Q: What is the target?

A: A DUF1259 domain-containing protein from Bacillaceae, possibly just one domain of it. Its sequence is MPRDIEVAVQGRPFKSETDMEIHFEAFHEDGTALNHAEIVLLPDEIPAFTLALGKNDIPISALHNHWLSAEPPIKYLHVQTVEKPESFAKRLAEALKVLRT

Q: And the starting binder is an antibody Fv, numbered sequentially along each chain: VH: QVQLQQWGAGLLKPSETLSLTCAVYGVSVSGYILYWIRQPPGKGLEWIGEIFLTGNPYYNPSLKSRVTISVDTSKNQFSLKLSSVTAADTAVYYCARFDFSLSKYSLDISEIWGQGTMVTVSS VL: DIQMTQSPSSLSASVGDRVTITCRASQSIRKSLNWYQQKPGKAPKLLIYAADTLQSGVPSRFSGSGSGTDFTLTISSLQPEDFATYYCQQDLSAYLTFGQGTKLEIK

In silico complex, binder last:
């Protein structure tokens, strides 16, 4: 089944900061970069996704919420690596597949 | 659908400059990684260099002093120049593109290659 | 530079055979290993990325395994269209390097 997260904050539809983000910056002359992403997760998705990240050698840099009263209580997981962007993108794409049905 | 088409002069004399162009169809030249790879006849593949999101290019150290990769966003094209060629530069030259597409739920990747251009440097 | 060494350089097999090709990196590349297929006169085609992930549209008879320095491409039941040259390629470091290739021929 497709993954579809609708979020409410204080009873109102909330669409800000519910998208996944990916960034590449601080390029070295050898073509490696600081690669980082923010993934929005439901609490019950965290165990499977963190295992998938570990299997793909992607270290977790942060896991937190933005709001105490969001419904559902979404979490924000951050990853970061130093490597070629395509290497990061390929491994992250594989890890993200556990979030799809 | 993303497609790559490449062209350029296929016969050069020693000391000339190789110049190849790759046109990107179906998407913008920005938001991706563009590669140049070559393959001498009967031999394996050699990465020449790449450029990420129209930023600074990165080159194979063995070729760095002679190679330039550039992007022309107005024409949706990117190019390879290799100066001071010798017979050792005879090869099929490929352009390639690695794309990733971010959605709310997934990161999708794809990679496509141009058809290749045979470049012969006379001895 | 990270050197990629493939084995064997060539092999002959029959339709229906199980085929295994290996690739070794000179230092750990974790899972940053790709497999390409190239048919004569054609550009290479990405088959497998991140060591074991099939690219979209690639038949399930292809599989990859490994991490660190030792990697394997397996074709579980060889088909006529699988006769080609196969390359491994690392993308962990900036200077992408390919293995020397493995030519798979019909017996």
């Amino acid at each position: 089944m497709p993954r579809d997260i609708e979020v409410a904050v204080q009873g109102r539809p909330f669409k800000s900061e519910t998208d996944m983000e990916i960034h590449f910056e601080a390029f070295h002359e050898d073509g490696t970069a600081l690669n980082h992403a923010e993934i929005v997760l439901l609490p019950d998705e965290i165990p499977a996704f963190t295992l998938a990240l570990g299997k793909n050698d992607i270290p977790i840099s942060a896991l937190h919420n933005h709001w105490l009263s969001a419904e559902p209580p979404i979490k924000y997981l951050h990853v970061q690596t130093v490597e070629k962007p395509e290497s990061f993108a390929k491994r992250l794409a594989e890890a993200l597949k556990v979030l799809r049905t | 659908q993303v497609q790559l088409q490449q062209w350029g002069a296929g016969l050069l004399k020693p000391s000339e400059t190789l110049s190849l162009t790759c046109a990107v169809y179906g998407v913008s030249v920005s938001g991706y990684i563009l590669y140049w790879i070559r393959q001498p006849p009967g031999k394996g593949l050699e990465w020449i260099g790449e450029i990420f999101l129209t930023g600074n290019p990165y080159y194979n150290p063995s070729l760095k002093s002679r190679v330039t990769i550039s992007v022309d966003t107005s024409k949706n094209q990117f190019s390879l120049k290799l100066s001071s060629v010798t017979a050792a530069d005879t090869a099929v030259y490929y352009c390639a593109r690695f794309d990733f597409s971010l959605s709310k739920y997934s990161l999708d990747i794809s990679e496509i290659w141009g058809q290749g251009t045979m470049v012969t440097v006379s001895s | 530079d990270i050197q990629m060494t493939q084995s064997p350089s060539s092999l002959s097999a029959s339709v229906g055979d199980r085929v295994t090709i290996t690739c070794r990196a000179s230092q750990s590349i974790r899972k940053s290993l790709n497999w390409y297929q190239q048919k004569p006169g054609k550009a290479p085609k990405l088959l497998i990325y991140a060591a074991d992930t099939l690219q979209s549209g690639v038949p399930s008879r292809f599989s990859g395994s490994g991490s660190g320095t030792d990697f394997t491409l397996t074709i579980s039941s060889l088909q006529p269209e699988d006769f080609a040259t196969y390359y491994c390629q690392q993308d962990l470091s900036a200077y992408l390097t390919f293995g020397q290739g493995t030519k798979l021929e019909i017996k």

Where does it sit?

A: Against the target's helical stretch from Pro85 to Glu94 and neighboring strands and loops, including Ile22 and Phe24. All structures and binding outcomes here are computed, not measured.

Q: In the first round, what happens to affinity with heavy-chain Tyr35→Trp and Phe98→Trp plus light-chain Ser32→Asn?

A: Predicted affinity falls. Trp35 loses tyrosine's hydrogen bond to target Glu86, and Trp98 loses contact with target Ala89, while Asn32 still hydrogen-bonds to target Ser87. The larger rings may fit poorly here.

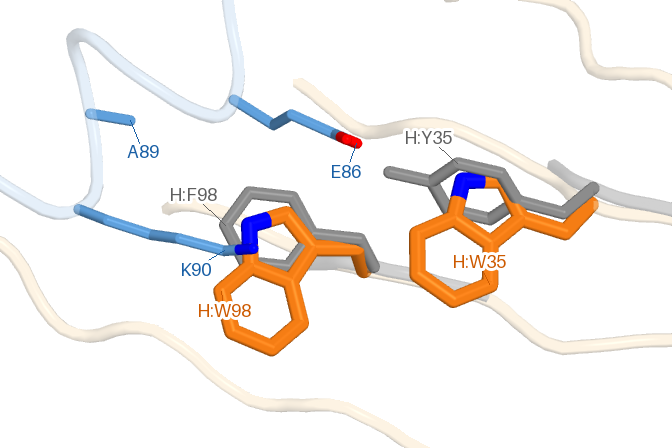
Heavy-chain Phe98→Trp and Tyr35→Trp near target Glu86, Ala89 and Lys90, with old side chains gray, new ones orange and target residues blue. Throughout, dashed lines are the polar contacts of just the one model drawn; some don't hold up in repeat predictions, and the text doesn't count them.

Q: Which way do heavy-chain Phe52→Trp and Tyr105→Lys with light-chain Asn34→Glu shift affinity?

A: Downward, the prediction says. Trp52 keeps the same partners, and Glu34 gains a salt bridge to target Lys90. Lys105 shifts from target Asp4 toward Met1 and Pro2, staying against Arg3. Losing the ring beside that positive residue may outweigh the new bridge.

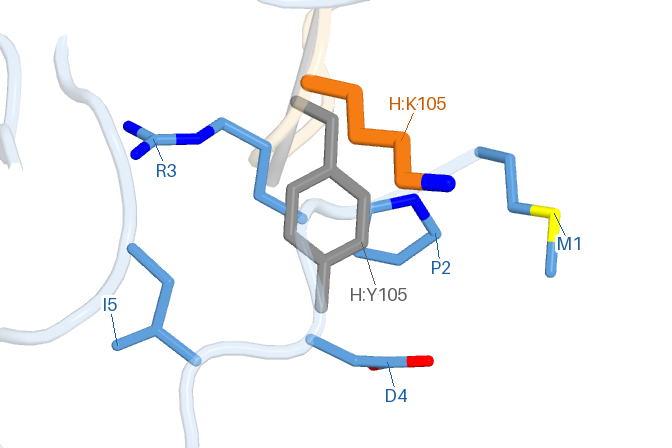
Heavy-chain Tyr105→Lys beside target Met1 through Ile5.

Q: What would you anticipate from heavy-chain Leu102→Ile with light-chain Ser32→Met and Asp91→Ser?

A: Essentially no predicted change. Ile102 touches only target Ile22, Met32 trades the hydrogen bond to target Ser87 for packing, and Ser91 gives up the salt bridge to target Lys90. Either these polar links are dispensable or gains offset them.

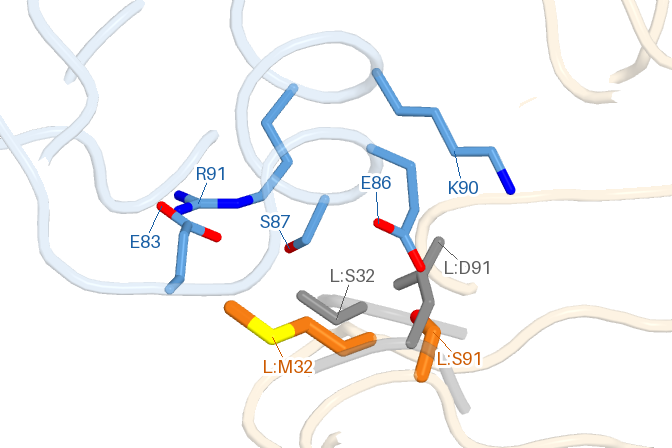
Light-chain Asp91→Ser and Ser32→Met near target Glu86, Ser87 and Lys90.

Q: Do heavy-chain Phe52→Val and Leu107→Ala improve on the running best?

A: No, they are a predicted step backward. In CDR-H2, Val52 keeps target Phe27 but loses Phe24 and Pro85. In CDR-H3, Ala107 exchanges target Ala89 and Leu92 for Leu96. Both smaller side chains probably cover less hydrophobic surface.

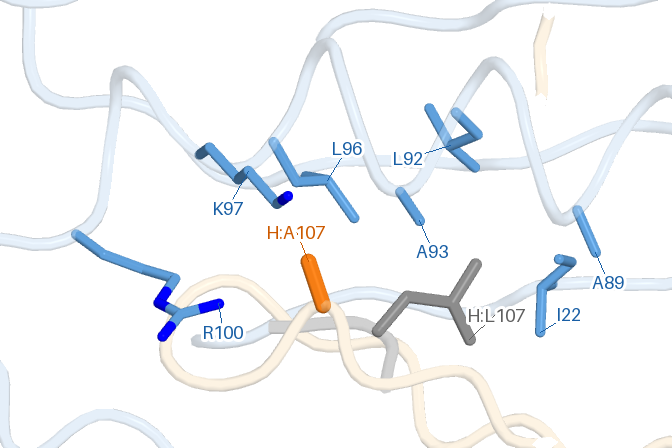
Heavy-chain Leu107→Ala near target Ala89, Leu92, Ala93 and Leu96.

Q: Are heavy-chain Ile33→His with light-chain Ala50→Asp and Thr53→His beneficial, detrimental or neutral?

A: Detrimental, as modelled. His33 gains a hydrogen bond to target Glu86, His53 bonds to target Asn56 instead of Glu94, and Asp50 meets target Arg91 without a salt bridge. Light-chain Ser32 loses its bond to target Ser87. The added polar groups may not repay the cost of shedding water.

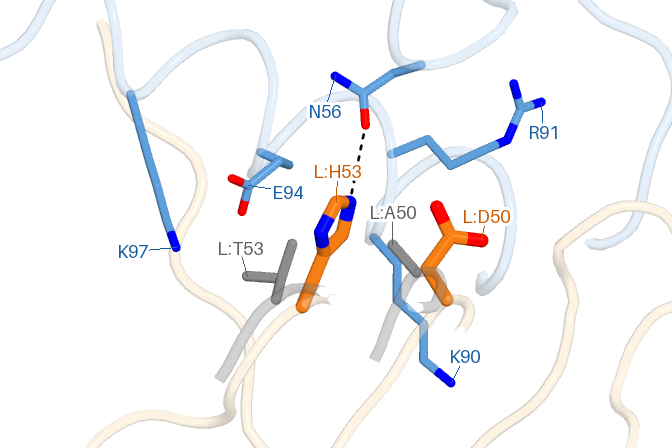
Light-chain Thr53→His and Ala50→Asp near target Asn56, Arg91 and Glu94.

Q: What happens with heavy-chain Leu102→Val alone?

A: Predicted affinity rises, making this the running best. This CDR-H3 residue releases target Met20 and Glu21 but keeps Ile22, while light-chain Arg30 gains a salt bridge to target Asp57. A shorter side chain may let the Fv settle better.

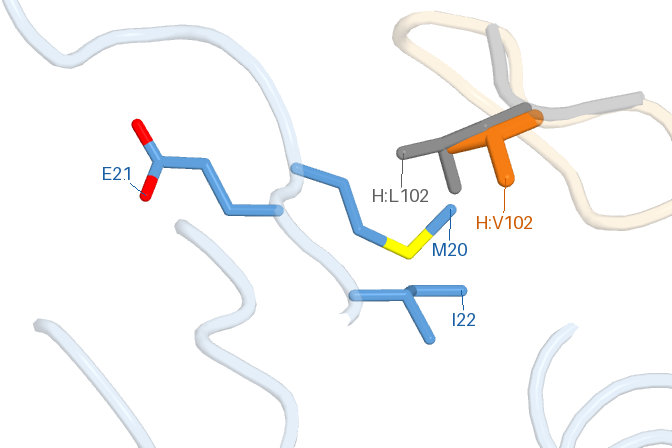
Heavy-chain Leu102→Val beside target Met20, Glu21 and Ile22.

Q: Which way does light-chain Leu92→Phe move affinity?

A: It likely drops. In CDR-L3, leucine rests on target Glu83 and makes a backbone hydrogen bond with target Lys84. Phenylalanine keeps neither, suggesting that a rigid ring unseats the loop.

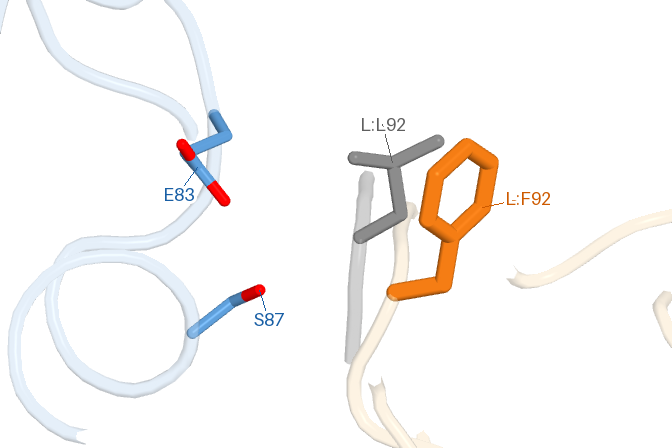
Light-chain Leu92→Phe near target Glu83 and Ser87.

Q: What do you expect from heavy-chain Tyr35→Ser and Tyr105→Asn with light-chain Ser32→Arg?

A: A large predicted decline. Ser35 no longer reaches target Glu86, and Asn105 keeps target Arg3 but loses Asp4. Arg32 swaps its bond to target Ser87 for salt bridges to Asp57 and Glu83, but crowds the target's positive Arg91. Any of these could contribute.

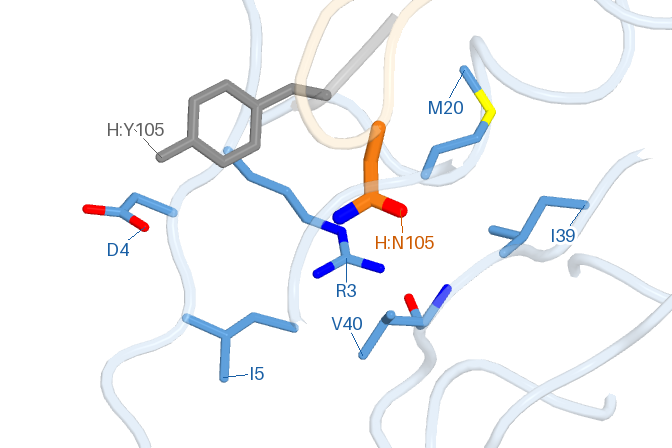
Heavy-chain Tyr105→Asn near target Arg3, Asp4 and Ile5.

Q: Do heavy-chain Phe52→Leu and Phe100→Tyr with light-chain Ser32→Thr beat the running best?

A: No, predicted binding weakens. Leu52 loses target Phe24 and Pro85, Tyr100 stays on target Phe24, and Thr32 exchanges the bond to target Ser87 for contact with Arg91. Leucine seems a poor substitute for the flat ring.

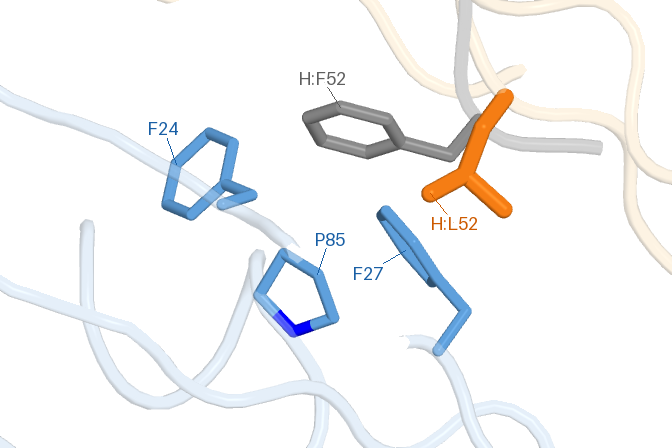
Heavy-chain Phe52→Leu near target Phe24, Phe27 and Pro85.

Q: How would you label heavy-chain Phe52→Val by itself?

A: Strongly detrimental in the prediction. Valine again holds only target Phe27, losing Phe24 and Pro85, and the light-chain Arg30 salt bridge disappears. With the mutation isolated, the case for a ring spanning this patch is much firmer.

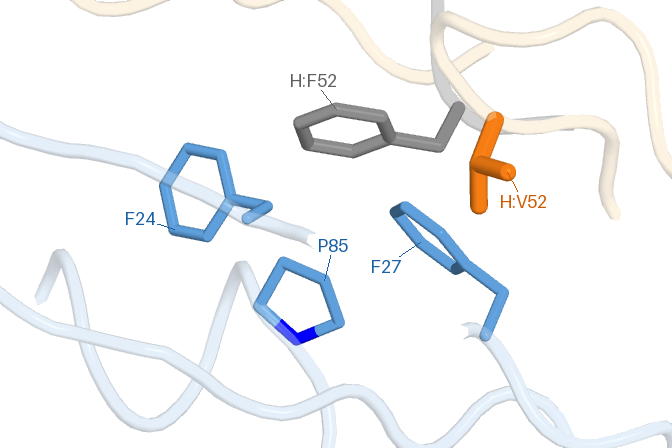
Heavy-chain Phe52→Val near target Phe24, Phe27 and Pro85.

Q: What happens with heavy-chain Ile33→Val and Leu107→Ile plus light-chain Leu96→Asp?

A: Predicted affinity rises, and all three carry forward. Val33 stays against target Glu86. Ile107 keeps target Leu92 and Ala93 and trades Ile22 and Ala89 for Leu96, while heavy-chain Phe100 picks up target Ala89. Asp96 loses contact with target Lys84. Better packing along the helix is plausible, but no mutation earns individual credit.

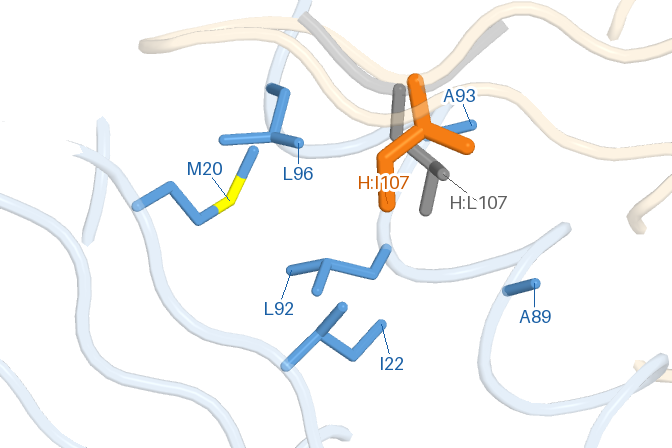
Heavy-chain Leu107→Ile near target Leu92, Ala93 and Leu96.

Q: Where do heavy-chain Tyr105→Leu with light-chain Leu92→Arg and Ser93→Thr take affinity?

A: Likely downward. Leu105 keeps target Arg3 but trades Ile5 for Leu99. Arg92 lacks leucine's contacts with target Glu83 and Lys84 and sits near the target's like-charged Arg91. Thr93 only grazes target Lys84.

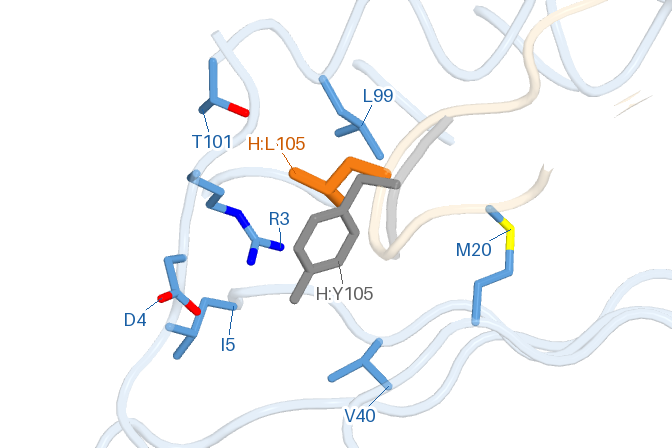
Heavy-chain Tyr105→Leu near target Arg3, Ile5 and Leu99.

Q: What would you anticipate from light-chain Arg30→Ser and Leu92→Arg?

A: About the same predicted binding, so neither is kept. Ser30 hydrogen-bonds to target Asp57 and removes a positive charge near target Arg91. Arg92 retains leucine's contacts and adds a salt bridge to target Glu83, but brings positive charge back near Arg91. These effects may cancel.

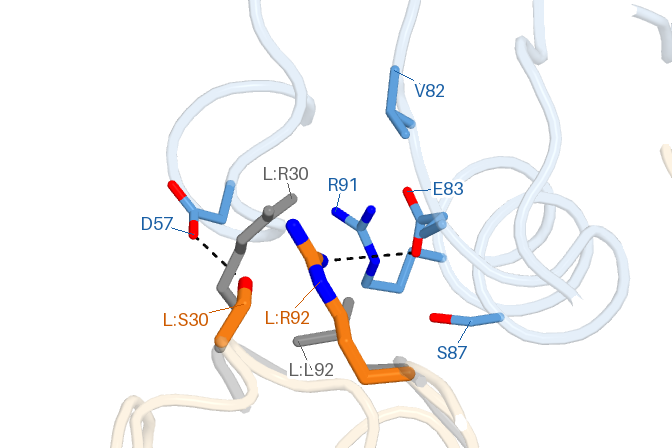
Light-chain Leu92→Arg and Arg30→Ser near target Asp57, Glu83 and Arg91.

Q: Is light-chain Ser93→Thr alone an improvement?

A: No, it is a predicted setback. Both residues only brush target Thr32 and Lys84, with threonine also grazing Asp30. Heavy-chain Tyr58 loses target Asp30 and light-chain Lys31 loses target Asn56, but the contacts give no clear cause.

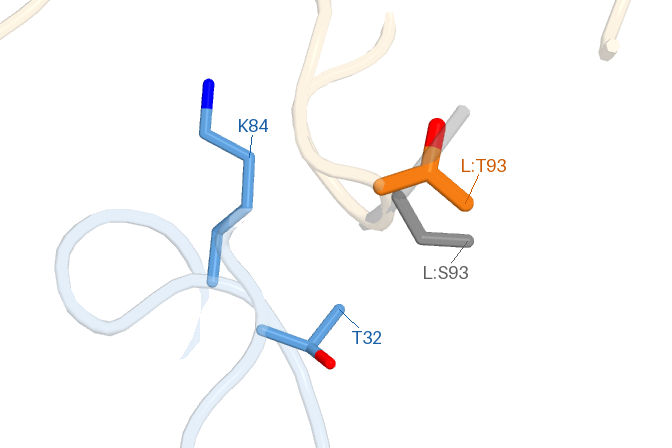
Light-chain Ser93→Thr near target Thr32 and Lys84.

Q: Which label fits heavy-chain Phe98→Leu with light-chain Asn34→Ser?

A: Detrimental, by prediction. Leu98 still meets target Glu86 and Lys90, and light-chain position 34 remains barely in reach of Lys90. These unchanged partners leave the decline unexplained.

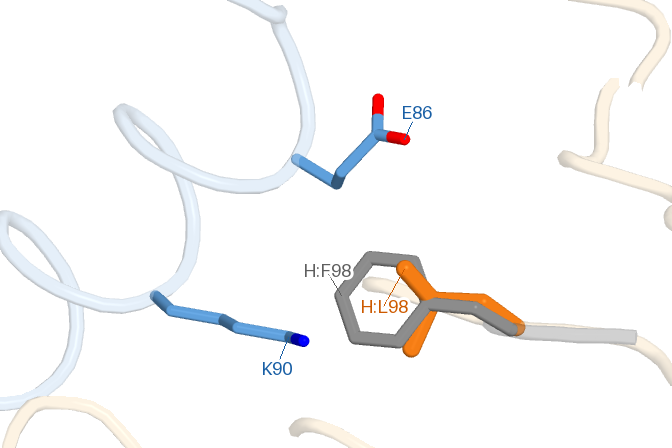
Heavy-chain Phe98→Leu beside target Glu86 and Lys90.

Q: What happens with heavy-chain Gly31→Tyr and light-chain Leu92→Arg?

A: Predicted affinity rises, and both are kept. In CDR-H1, Tyr31 lies against target Ile22 and Phe24, where glycine made no lasting contact. Arg92 keeps the backbone bond to target Lys84, adding a salt bridge to Glu83 and a hydrogen bond to Val82's backbone. Light-chain Arg30 regains its bridge to target Asp57. Covering more hydrophobic surface probably helps, though neither mutation is tested alone.

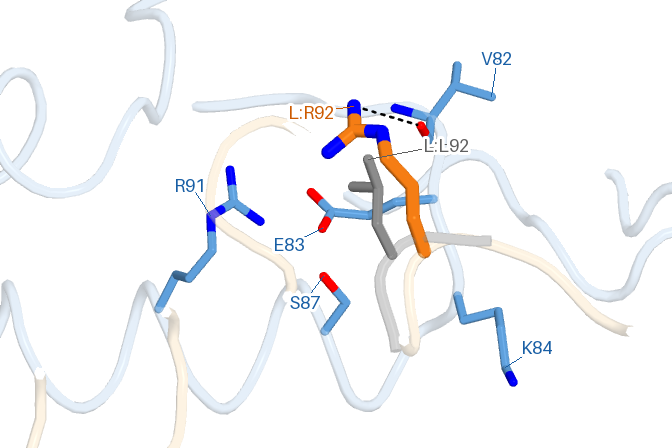
Light-chain Leu92→Arg near target Val82, Glu83, Lys84 and Arg91.

Q: Which design is best overall?

A: That last one, predicted to bind far better than the start, with a confidently modelled interface. It carries heavy-chain Gly31→Tyr, Ile33→Val, Leu102→Val and Leu107→Ile, plus light-chain Leu92→Arg and Leu96→Asp: VH: QVQLQQWGAGLLKPSETLSLTCAVYGVSVSYYVLYWIRQPPGKGLEWIGEIFLTGNPYYNPSLKSRVTISVDTSKNQFSLKLSSVTAADTAVYYCARFDFSVSKYSIDISEIWGQGTMVTVSS VL: DIQMTQSPSSLSASVGDRVTITCRASQSIRKSLNWYQQKPGKAPKLLIYAADTLQSGVPSRFSGSGSGTDFTLTISSLQPEDFATYYCQQDRSAYDTFGQGTKLEIK

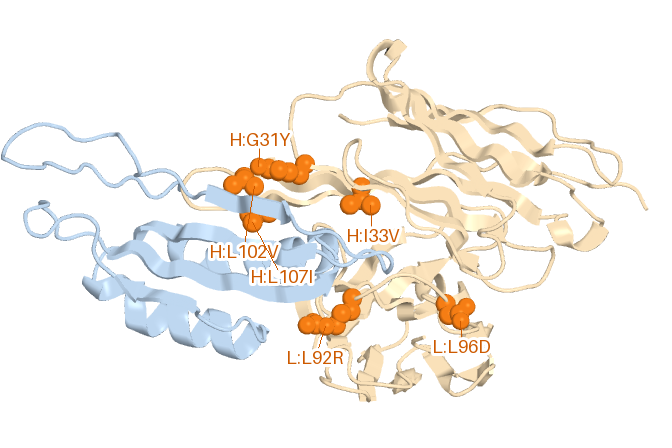
The final complex, with target pale blue, binder pale orange and side chains that differ from the start as orange spheres.

Q: What does this target want from a binder?

A: The predictions favor aromatic rings over the target's Ile22, Phe24, Phe27 and Pro85, most clearly heavy-chain Phe52, joined by Tyr31 and Phe100. They favor compact branched side chains in CDR-H3: Val102 against target Ile22, and Ile107 along the helix. The best design also keeps heavy-chain Tyr35 and Phe98 at target Glu86, and Tyr105 at target Arg3, though these are only varied in combination.

On the polar side, the favored design pairs light-chain Arg30, Asp91 and Arg92 with target Asp57, Lys90 and Glu83, respectively, and preserves the backbone bond to target Lys84. The predictions discourage shrinking heavy-chain Phe52, placing phenylalanine at light-chain 92 or threonine at light-chain 93, and assuming that an extra salt bridge will make up for lost packing.